# Designing a minibinder against an MSS4 homolog

The target was the guanine nucleotide exchange factor MSS4 homolog from Gamasina, and the binder was a 75-residue minibinder. Nothing here was measured in a laboratory: the structures were computed, and each effect was called from a structure prediction model's own judgement of the interface.

Target sequence: MSTEIVRDGKNKFQIQCPHCSSRILCEQTGAYLKQEMQVPKPDCVEETFETLEEFWKVESLMTFENIGMTKPSPSGVRYLTCCDCERGPLGIFDSPNDTAFVAIARVKNEPDSK

Starting design: VPAYDLDFSISKKEGVLRFRLVLGGFVYSIRRDGNVHVFYVRPEEYESEAYDVPIATLTREEALRVAELLIKAAQ

In silico complex, binder last:
């Protein structure tokens, strides 16, 4: 767990798209979760996965400032994307539990001078 | 990699909320006027959002009533 980006178990700073900087989540809206999950790799012709370990868990899609959720892929997985620039995957959506998991490695978790 | 085909999208900055429901391709968009704009997207070959067909505009009150009725019907 990175204490620099987590406060009271939630995102310390707003979460932004790494490509266009659009706000994905406001401060304190995503729950920090350390759990191994299979997340689709970006920019692959075939659907392939990698294991990521850190996520912002969001239990309502209405919590997002900006998100897209795909139809199920051929493997049955729903991807999360940036709605504004249409790039991703930023994470996955777990349909049985109506829960979104935003991969910390796939987003901007803290502000910078730019 | 092709553009993603979305079942849900939201952009509060742009005042947009869209659902692409399996129920015949309806799309709901909340605009800055506070109304819910409903579009139809033919599912077979016209999944491009550029040609969503406008079919209704619901006030906030109407949209809330429709939501309530749908919830009750699903129970």
């Amino acid at each position: 767990m990175s204490t620099e980006i987590v406060r009271d178990g939630k995102n310390k700073f707003q979460i932004q798209c790494p490509h266009c900087s659009s706000r994905i989540l406001c401060e304190q809206t995503g729950a920090y979760l350390k759990q191994e999950m299979q997340v689709p790799k970006p920019d692959c012709v075939e659907e392939t996965f990698e294991t990521l370990e850190e996520f912002w868990k969001v239990e309502s899609l209405m919590t997002f400032e900006n998100i897209g959720m795909t139809k199920p892929s051929p493997s049955g997985v729903r991807y999360l994307t940036c709605c504004d620039c249409e790039r991703g995957p930023l994470g996955i959506f777990d349909s049985p539990n109506d829960t979104a998991f935003v991969a910390i490695a796939r987003v901007k978790n803290e502000p910078d001078s730019k | 990699v092709p553009a993603y085909d979305l079942d849900f999208s939201i952009s509060k900055k742009e005042g947009v909320l869209r659902f692409r429901l399996v129920l015949g391709g309806f799309v709901y968009s909340i605009r800055r006027d506070g109304n819910v704009h409903v579009f139809y997207v033919r599912p077979e070959e016209y999944e491009s959002e550029a040609y969503d067909v406008p079919i209704a505009t619901l006030t906030r009150e109407e949209a809330l009533r429709v939501a309530e009725l749908l919830i009750k019907a699903a129970q």

In the predicted starting complex, the binder's first strand and the loop before it lay along a target strand. Backbone hydrogen bonds linked binder residues Asp5, Asp7, Phe8, Ile10 and Lys12 to target residues Lys71, Met69, Ile67 and Glu65. Around that ladder, binder Tyr4 sat on target Thr70, Tyr79, Thr81 and Gly88, while binder Leu6 covered Gly68, Met69 and Thr70. Binder Phe8 filled a greasy patch of target Leu61, Met62, Ile67 and Met69. Charge pairs framed the site: binder Asp7 with target Lys71 and Arg78, binder Lys12 with target Glu65, and binder Lys13 with target Asp84.

Each design below was compared with the incumbent, the best design up to that point.

## 1. Y4N and E14V

As a result of Y4N and E14V together, predicted affinity decreased, and the incumbent stayed. Tyr4, in the binder's leading loop, had packed on target Thr70, Tyr79, Thr81 and Gly88 and hydrogen-bonded to the backbone of Gly88. Glu14 had only grazed target Asp84. The variant's placement was too uncertain to read new contacts. Losing the aromatic ring may have mattered, but the pair cannot be separated.

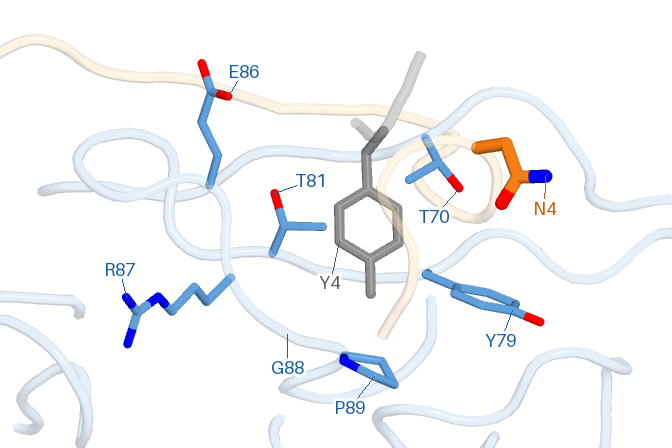
Close-up of Y4N laid onto the earlier design's pose: old side chain gray, new one orange, and target residues, including Thr70, Tyr79, Thr81 and Gly88, blue. Only one of the repeated predictions is pictured each time, with dashes for its possible hydrogen bonds; the text follows the consensus of the predictions, so the two can differ.

## 2. F8M

Our model suggested that F8M hindered recognition of the target, so the incumbent was kept. Phe8, on the binder's first strand, had packed on target Leu61, Met62, Ile67 and Met69, with a backbone hydrogen bond to Met69. Methionine is also greasy, but the model did not place this variant reliably, so the contacts offer no explanation.

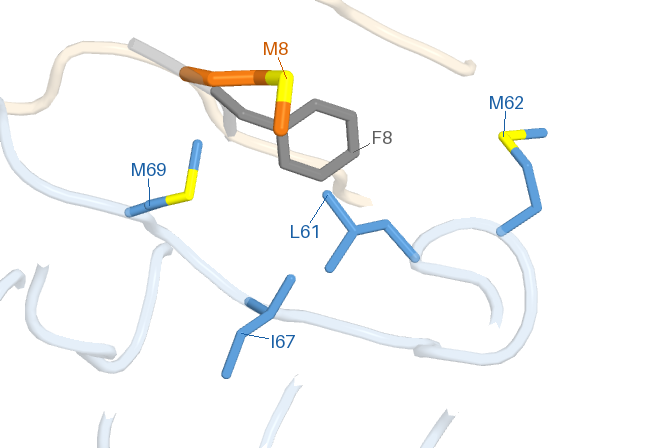
Close-up of F8M with target residues Leu61, Met62, Ile67 and Met69.

## 3. S9T

With S9T introduced, the model saw steady binding, about level with the incumbent, which was retained. Binder Ser9 had sat at the margin of target Ile67, Gly68 and Cys83; Thr9 packed on Gly68 and Cys83. Elsewhere, binder Asp7 lost its salt bridge with target Lys71, while binder Tyr4 and Leu6 gained contacts. The small added methyl group was probably tolerated because it still fitted there.

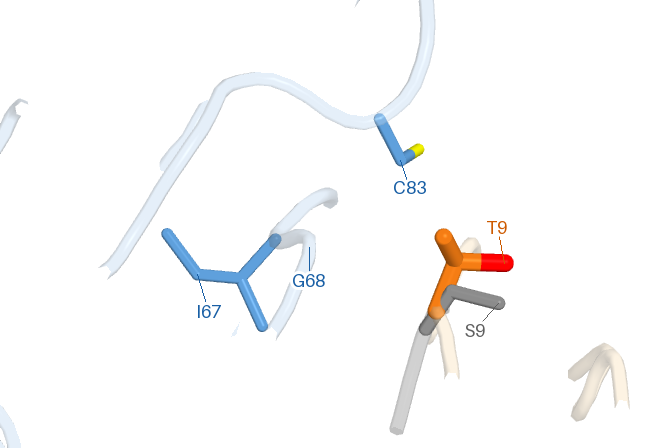
Close-up of S9T with target residues Ile67, Gly68 and Cys83.

## 4. F8L and K12A

In the variant carrying F8L and K12A, the bond with the target was predicted to be weaker than in the incumbent, which remained in place. Phe8 had covered the target's Leu61, Met62, Ile67 and Met69. Lys12, further along the same binder strand, had paired with target Glu65 and hydrogen-bonded to the backbone of Met62. Alanine cannot supply that positive charge, a plausible cost, but the uncertain pose and the double change leave the cause open.

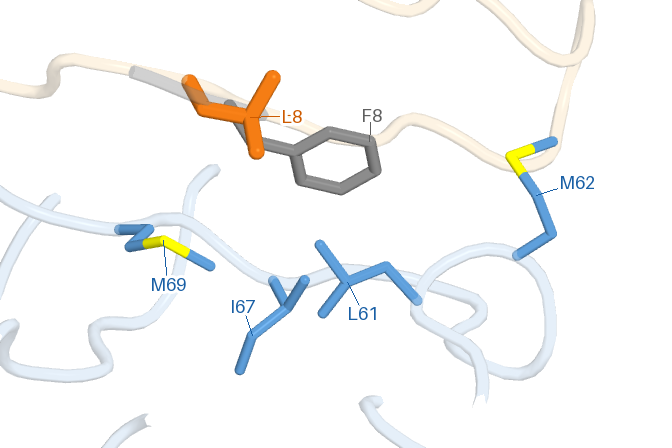
Close-up of F8L with target residues Leu61, Met62, Ile67 and Met69.

## 5. F39L and L69A

As a result of F39L and L69A, predicted affinity increased by a large margin, and this design became the new incumbent. Neither position, Phe39 on the binder's fourth strand nor Leu69 on its helix, touched the target before or after. Elsewhere, binder Phe19 gained packing on target Met62 and binder Glu44 a salt bridge with Lys71, while binder Ile10 lost contact with Asn66 and Ile67. Any benefit was presumably indirect, and the two substitutions were not tested apart.

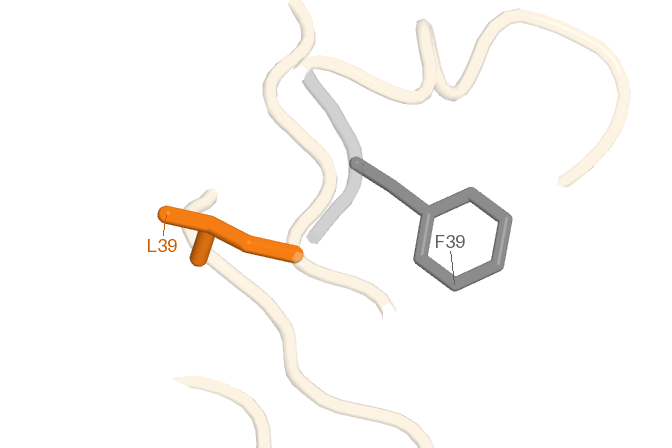
Close-up of F39L, the old binder laid onto the new pose; no target residue is close enough to be drawn.

## 6. Y4S

Our model suggested that Y4S strongly hindered recognition of the target, and the incumbent held its place. Tyr4 had packed on target Thr70, Tyr79, Thr81 and Gly88 and hydrogen-bonded to the backbone of Gly88. Ser4 kept no steady contact with any of them. Serine is probably too small to replace the broad aromatic ring.

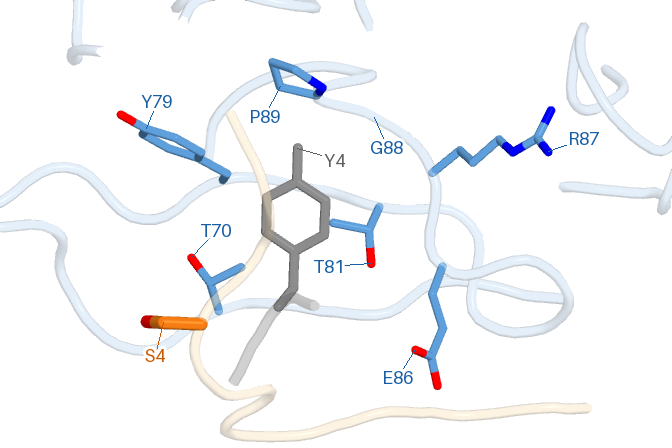
Close-up of Y4S with target residues including Thr70, Tyr79, Thr81 and Gly88.

## 7. F19N

With F19N introduced, the model saw much looser binding, and the incumbent was unchanged. Phe19, on the binder's second strand, had packed on target Met62; Asn19 had no steady target contact. A polar amide is likely a poor substitute for a greasy ring beside methionine.

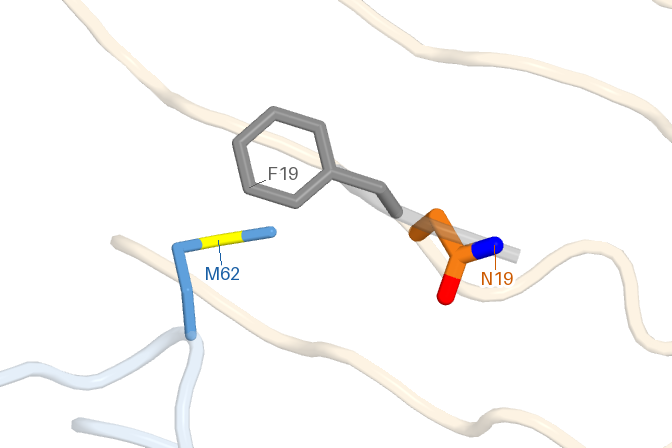
Close-up of F19N with target residue Met62.

## 8. I10L and H37Y

In the variant with I10L and H37Y, the bond with the target was predicted to be far weaker than in the incumbent, which was kept. Ile10, on the binder's first strand, had packed on target Phe64; Leu10 packed on Met62 instead and kept the backbone hydrogen bond to Ile67. Position 37, on the fourth strand, touched nothing on the target in either form. Binder Lys12 even gained hydrogen bonds to the backbone of Met62 and Phe64, so the contacts do not explain the drop.

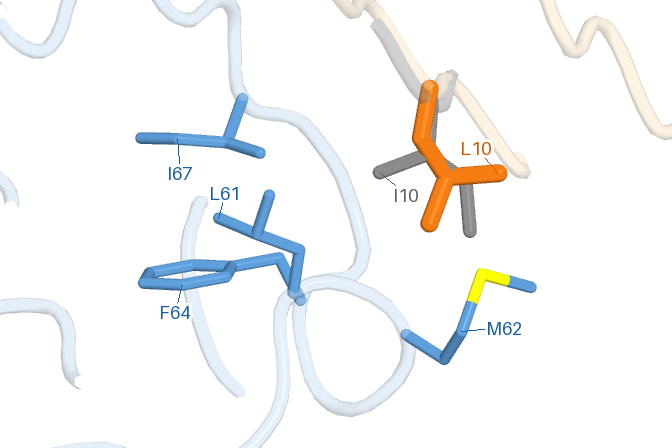
Close-up of I10L with target residues Leu61, Met62, Phe64 and Ile67.

## 9. L6R

As a result of L6R, predicted affinity decreased sharply, leaving the incumbent in place. Leu6, in the binder's leading loop, had packed on target Gly68, Met69 and Thr70. Arg6 still packed on Gly68 and Met69 and gained a salt bridge with Glu86, but binder Tyr4 lost its hydrogen bond to the backbone of target Gly88. The new charge pair probably did not repay placing a charged side chain where a greasy one had sat.

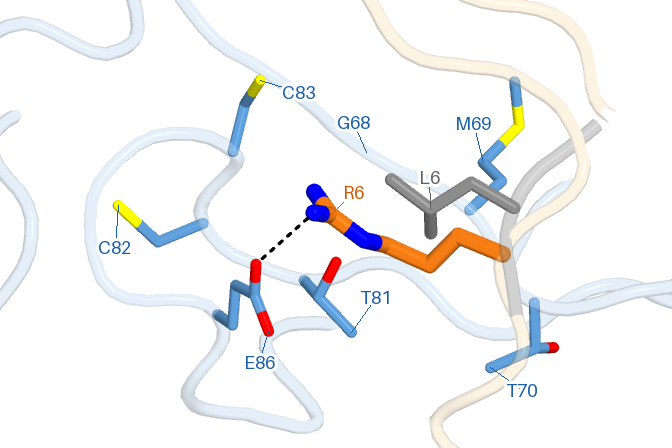
Close-up of L6R with target residues including Gly68, Met69, Thr70 and Glu86.

## 10. I10L and R60Y

Our model suggested that I10L and R60Y together enhanced recognition of the target, and this design became the incumbent. Leu10 again exchanged target Phe64 for Met62 and kept the backbone hydrogen bond to Ile67. Position 60, on the binder's helix, had no steady target contact as arginine or tyrosine. Leu10 made the same contacts as in the earlier pairing with H37Y, so the opposite result suggests that the partner substitutions mattered. Why they did is not visible at the interface.

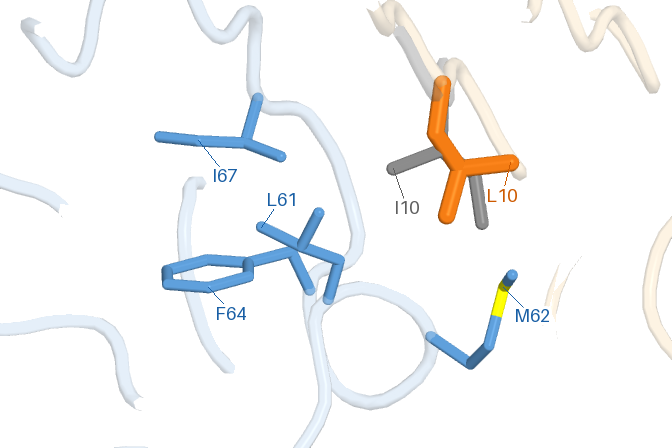
Close-up of I10L with target residues Leu61, Met62, Phe64 and Ile67.

## 11. D5Y and R20V

With D5Y and R20V introduced, the model saw steady binding, and the incumbent was retained. Asp5, in the binder's leading loop, had made a salt bridge with target Lys71; Tyr5 lost it but kept the packing and backbone hydrogen bond there. Arg20, on the second strand, had only brushed Lys71, and Val20 did not reach it. Binder Asp7 picked up a salt bridge with the same lysine, which may have offset the lost charge.

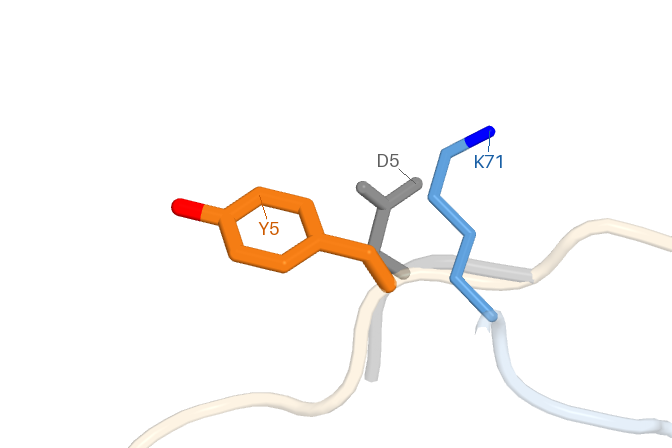
Close-up of D5Y with target residue Lys71.

## 12. L6F

In the L6F variant, the bond with the target was predicted to be weaker than in the incumbent, which stayed. Phe6 kept Leu6's packing on target Gly68, Met69 and Thr70 and added Thr81 and Glu86. Nearby, binder Tyr4 lost its packing on target Gly88. The larger ring may have crowded its neighbor, although the added contacts alone would not have foretold a loss.

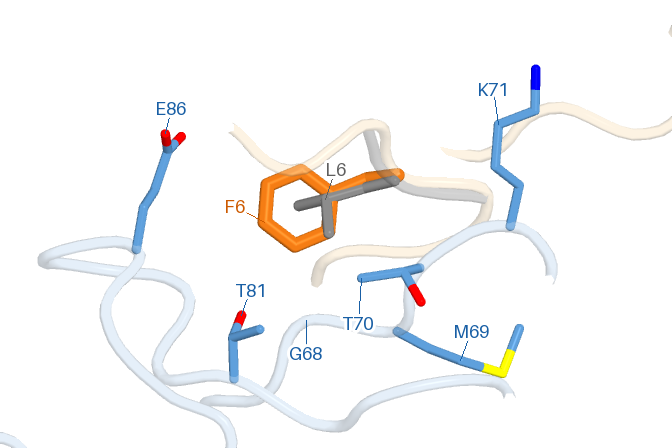
Close-up of L6F with target residues including Gly68, Met69, Thr70, Thr81 and Glu86.

## 13. D5Y and L10W

As a result of D5Y and L10W, predicted affinity decreased greatly, and the incumbent was not replaced. Tyr5 kept only its backbone hydrogen bond to target Lys71. Trp10 moved from target Met62 to Leu61 and Ile67, while binder Phe8 lost its packing on Met62 and Ile67. Tryptophan's bulk probably displaced Phe8, though the two substitutions were made together.

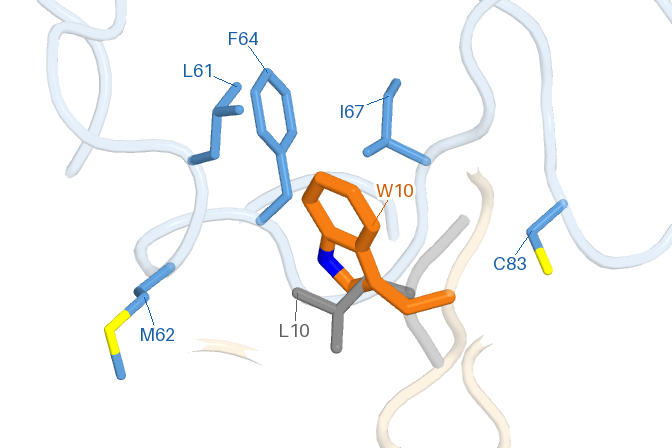
Close-up of L10W with target residues Leu61, Met62, Phe64, Ile67 and Cys83.

## 14. L10F

Our model suggested that L10F severely hindered recognition of the target, so the incumbent remained. Leu10 had packed on target Met62; Phe10 packed on Leu61, Phe64 and Ile67 and kept its backbone hydrogen bond to Ile67. Again, binder Phe8 lost Met62 and Ile67. The ring was probably too large to share this patch with Phe8.

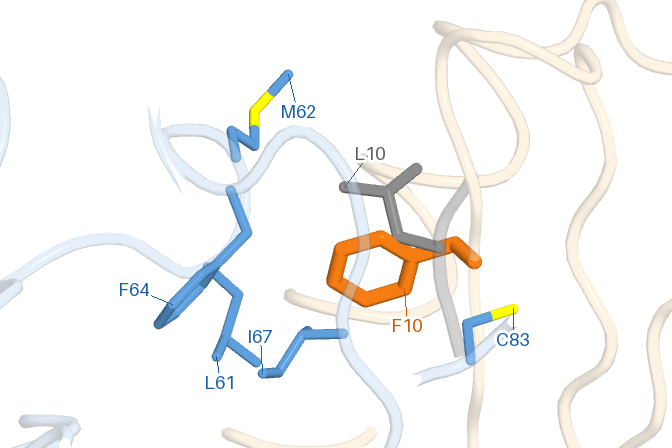
Close-up of L10F with target residues Leu61, Met62, Phe64, Ile67 and Cys83.

## 15. Y4R and D7E

With Y4R and D7E introduced, the model saw far looser binding, and the incumbent was kept. Arg4 made none of Tyr4's contacts with target Thr70, Tyr79, Thr81 and Gly88. On the first strand, Glu7 paired with target Lys71 rather than Arg78 and lost Asp7's backbone hydrogen bond to Met69. Binder Asp5 also let go of Lys71. Losing the aromatic ring at position 4 is a likely contributor, but D7E was not isolated.

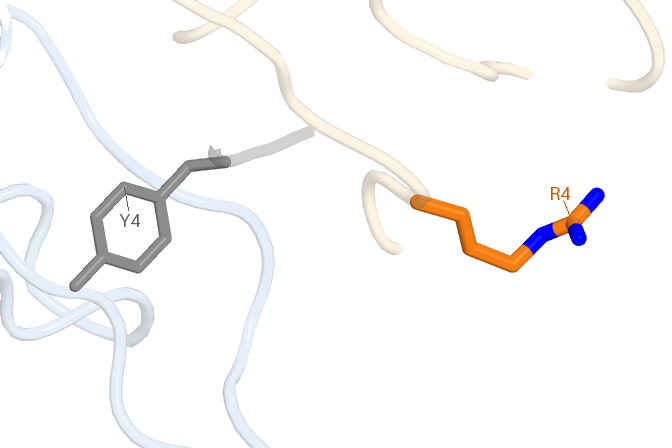
Close-up of Y4R, the old binder laid onto the new pose; no target residue is close enough to be drawn.

## 16. F8M

In the F8M variant, now built on a different background, the bond with the target was predicted to be stronger than in the incumbent, and the design took over that role. Met8 packed on target Leu61 and Met69, giving up Phe8's contacts with Met62 and Ile67 but keeping the backbone hydrogen bond to Met69. Binder Asp7 regained its salt bridge with target Lys71, and binder Lys13 one with Asp84. Methionine is greasy enough for this patch, but the same substitution had fared worse in the starting design, so its value seems to depend on the surroundings.

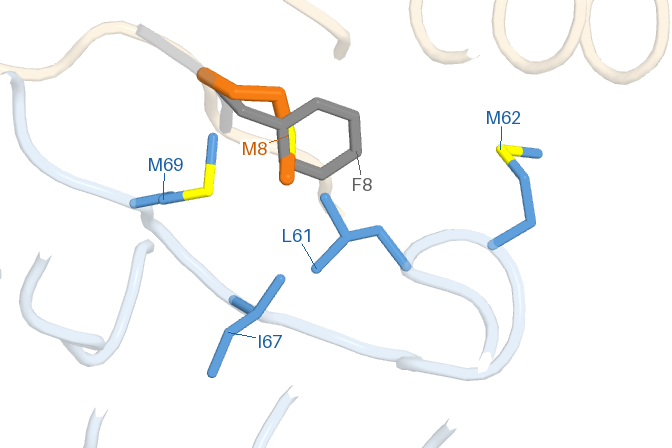
Close-up of F8M with target residues Leu61, Met62, Ile67 and Met69.

## 17. S9K and L64Y

As a result of S9K and L64Y, predicted affinity decreased, and the incumbent stayed. Lys9 kept Ser9's packing on target Cys83 and added a salt bridge with Glu86. On the binder's helix, Tyr64 packed on target Met62 just as Leu64 had. However, binder Tyr4 lost its packing on target Tyr79 and its hydrogen bond to the backbone of Gly88. That loss may have outweighed the new charge pair, but neither substitution can be blamed alone.

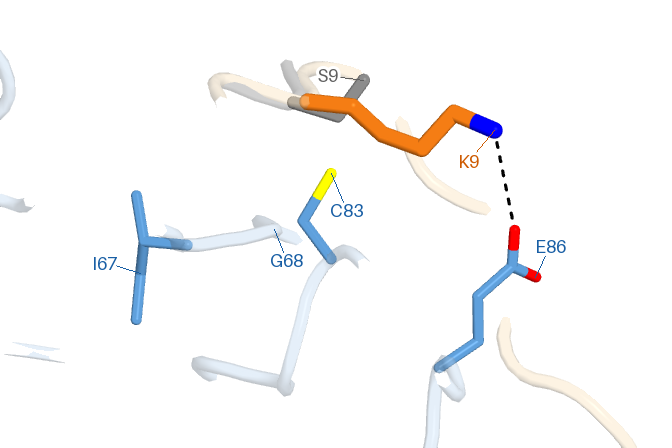
Close-up of S9K with target residues Ile67, Gly68, Cys83 and Glu86.

## 18. L6E and V22E

Our model suggested that L6E and V22E greatly hindered recognition of the target, leaving the incumbent in place. Leu6 had packed on target Thr70; Glu6 had no steady contact. Val22, on the second strand, had only skimmed target Lys71, and Glu22 did not hold it either. The binder shifted in its predicted pose, and Tyr4 lost target Thr70, Tyr79 and Gly88. Putting a charge in place of greasy Leu6 is a plausible cause, though the changes were paired.

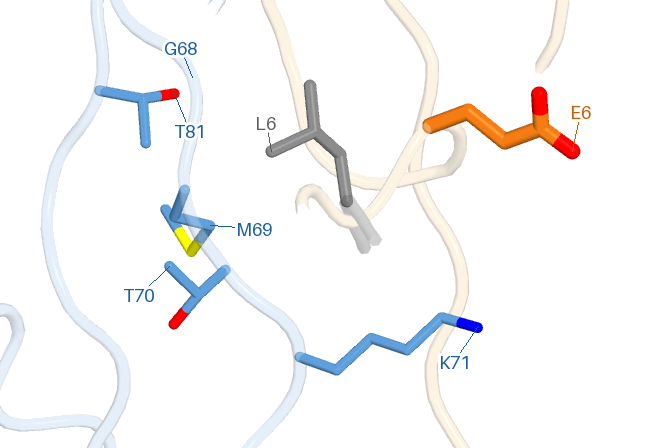
Close-up of L6E with target residues Gly68, Met69, Thr70, Lys71 and Thr81.

## 19. L10Y and K12R

With L10Y and K12R introduced, the model saw looser binding, and the incumbent was retained. Tyr10 kept target Met62, added packing on Phe64 and Ile67, and hydrogen-bonded to the backbone of Leu61 and Phe64. Arg12 reproduced Lys12's contacts with target Met62, Phe64 and Glu65. Yet binder Met8 lost target Met69, Tyr4 lost Tyr79, and Lys13 lost its salt bridge with Asp84. The bulkier ring may have disturbed these neighbors, despite its own added contacts.

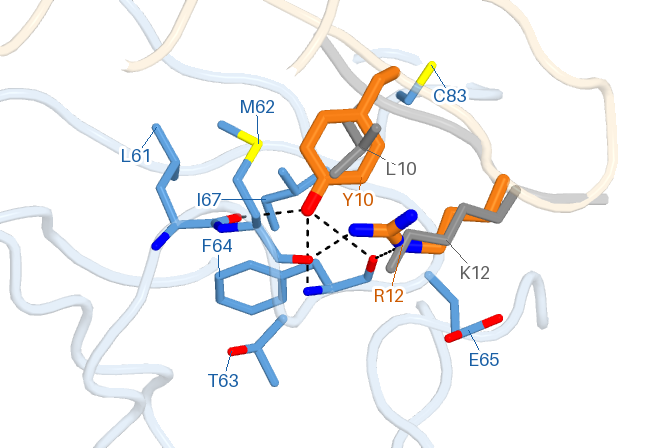
Close-up of L10Y and K12R with target residues including Leu61, Met62, Phe64, Glu65 and Ile67.

## The final design

The best design overall was the one reached with the second F8M. It carried F8M, I10L, F39L, R60Y and L69A, and was predicted to bind far better than the starting design, with a confidently modelled interface.

Final design: VPAYDLDMSLSKKEGVLRFRLVLGGFVYSIRRDGNVHVLYVRPEEYESEAYDVPIATLTYEEALRVAEALIKAAQ

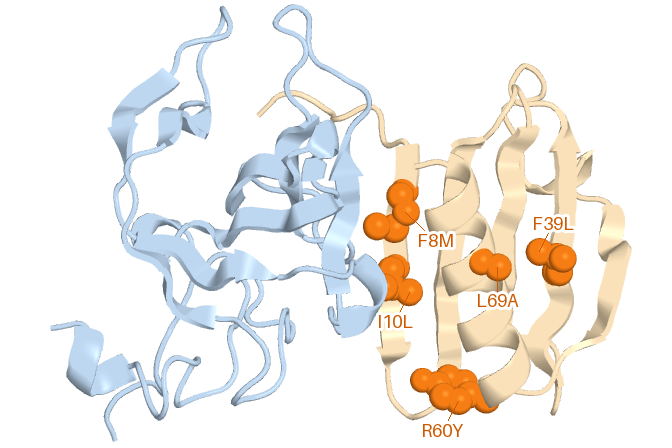
The whole final complex, target pale blue and binder pale orange, with side chains that differ from the start shown as orange spheres.

## What this target wants from a binder

The predictions favor a binder strand whose backbone pairs with target residues Glu65, Ile67, Met69 and Lys71, with a distinct side chain at each step. Position 4 wants tyrosine, set against target Thr70, Tyr79, Thr81 and Gly88: asparagine, serine and arginine all fared worse, although only serine was tested alone. Position 6 wants leucine. Arginine and phenylalanine each lost ground alone, as did glutamate in a pair, even when new contacts appeared.

Position 10 favors a mid-sized greasy side chain near target Met62. Phenylalanine did badly alone, and tryptophan and tyrosine did so in pairs; leucine's own merit remains uncertain because its two pairings disagreed. Position 8 also suits a greasy residue, with methionine preferred over phenylalanine only in the later background. Position 9 accepted threonine, while lysine there was tested only in a losing pair.

Charge belongs at the edges. Aspartate at position 7 faces target Lys71 and Arg78, and lysines at 12 and 13 face Glu65 and Asp84, though none of these was tested by itself. Position 5 is perhaps more forgiving, since tyrosine held level in one pair. On the second strand, asparagine in place of Phe19 was costly when that ring packed on Met62.

The predictions advise against trading greasy contacts for charge at position 6 or crowding position 10 with a large ring. They also caution against judging a substitution by its contact list alone: the largest gain came from a pair that never touched the target.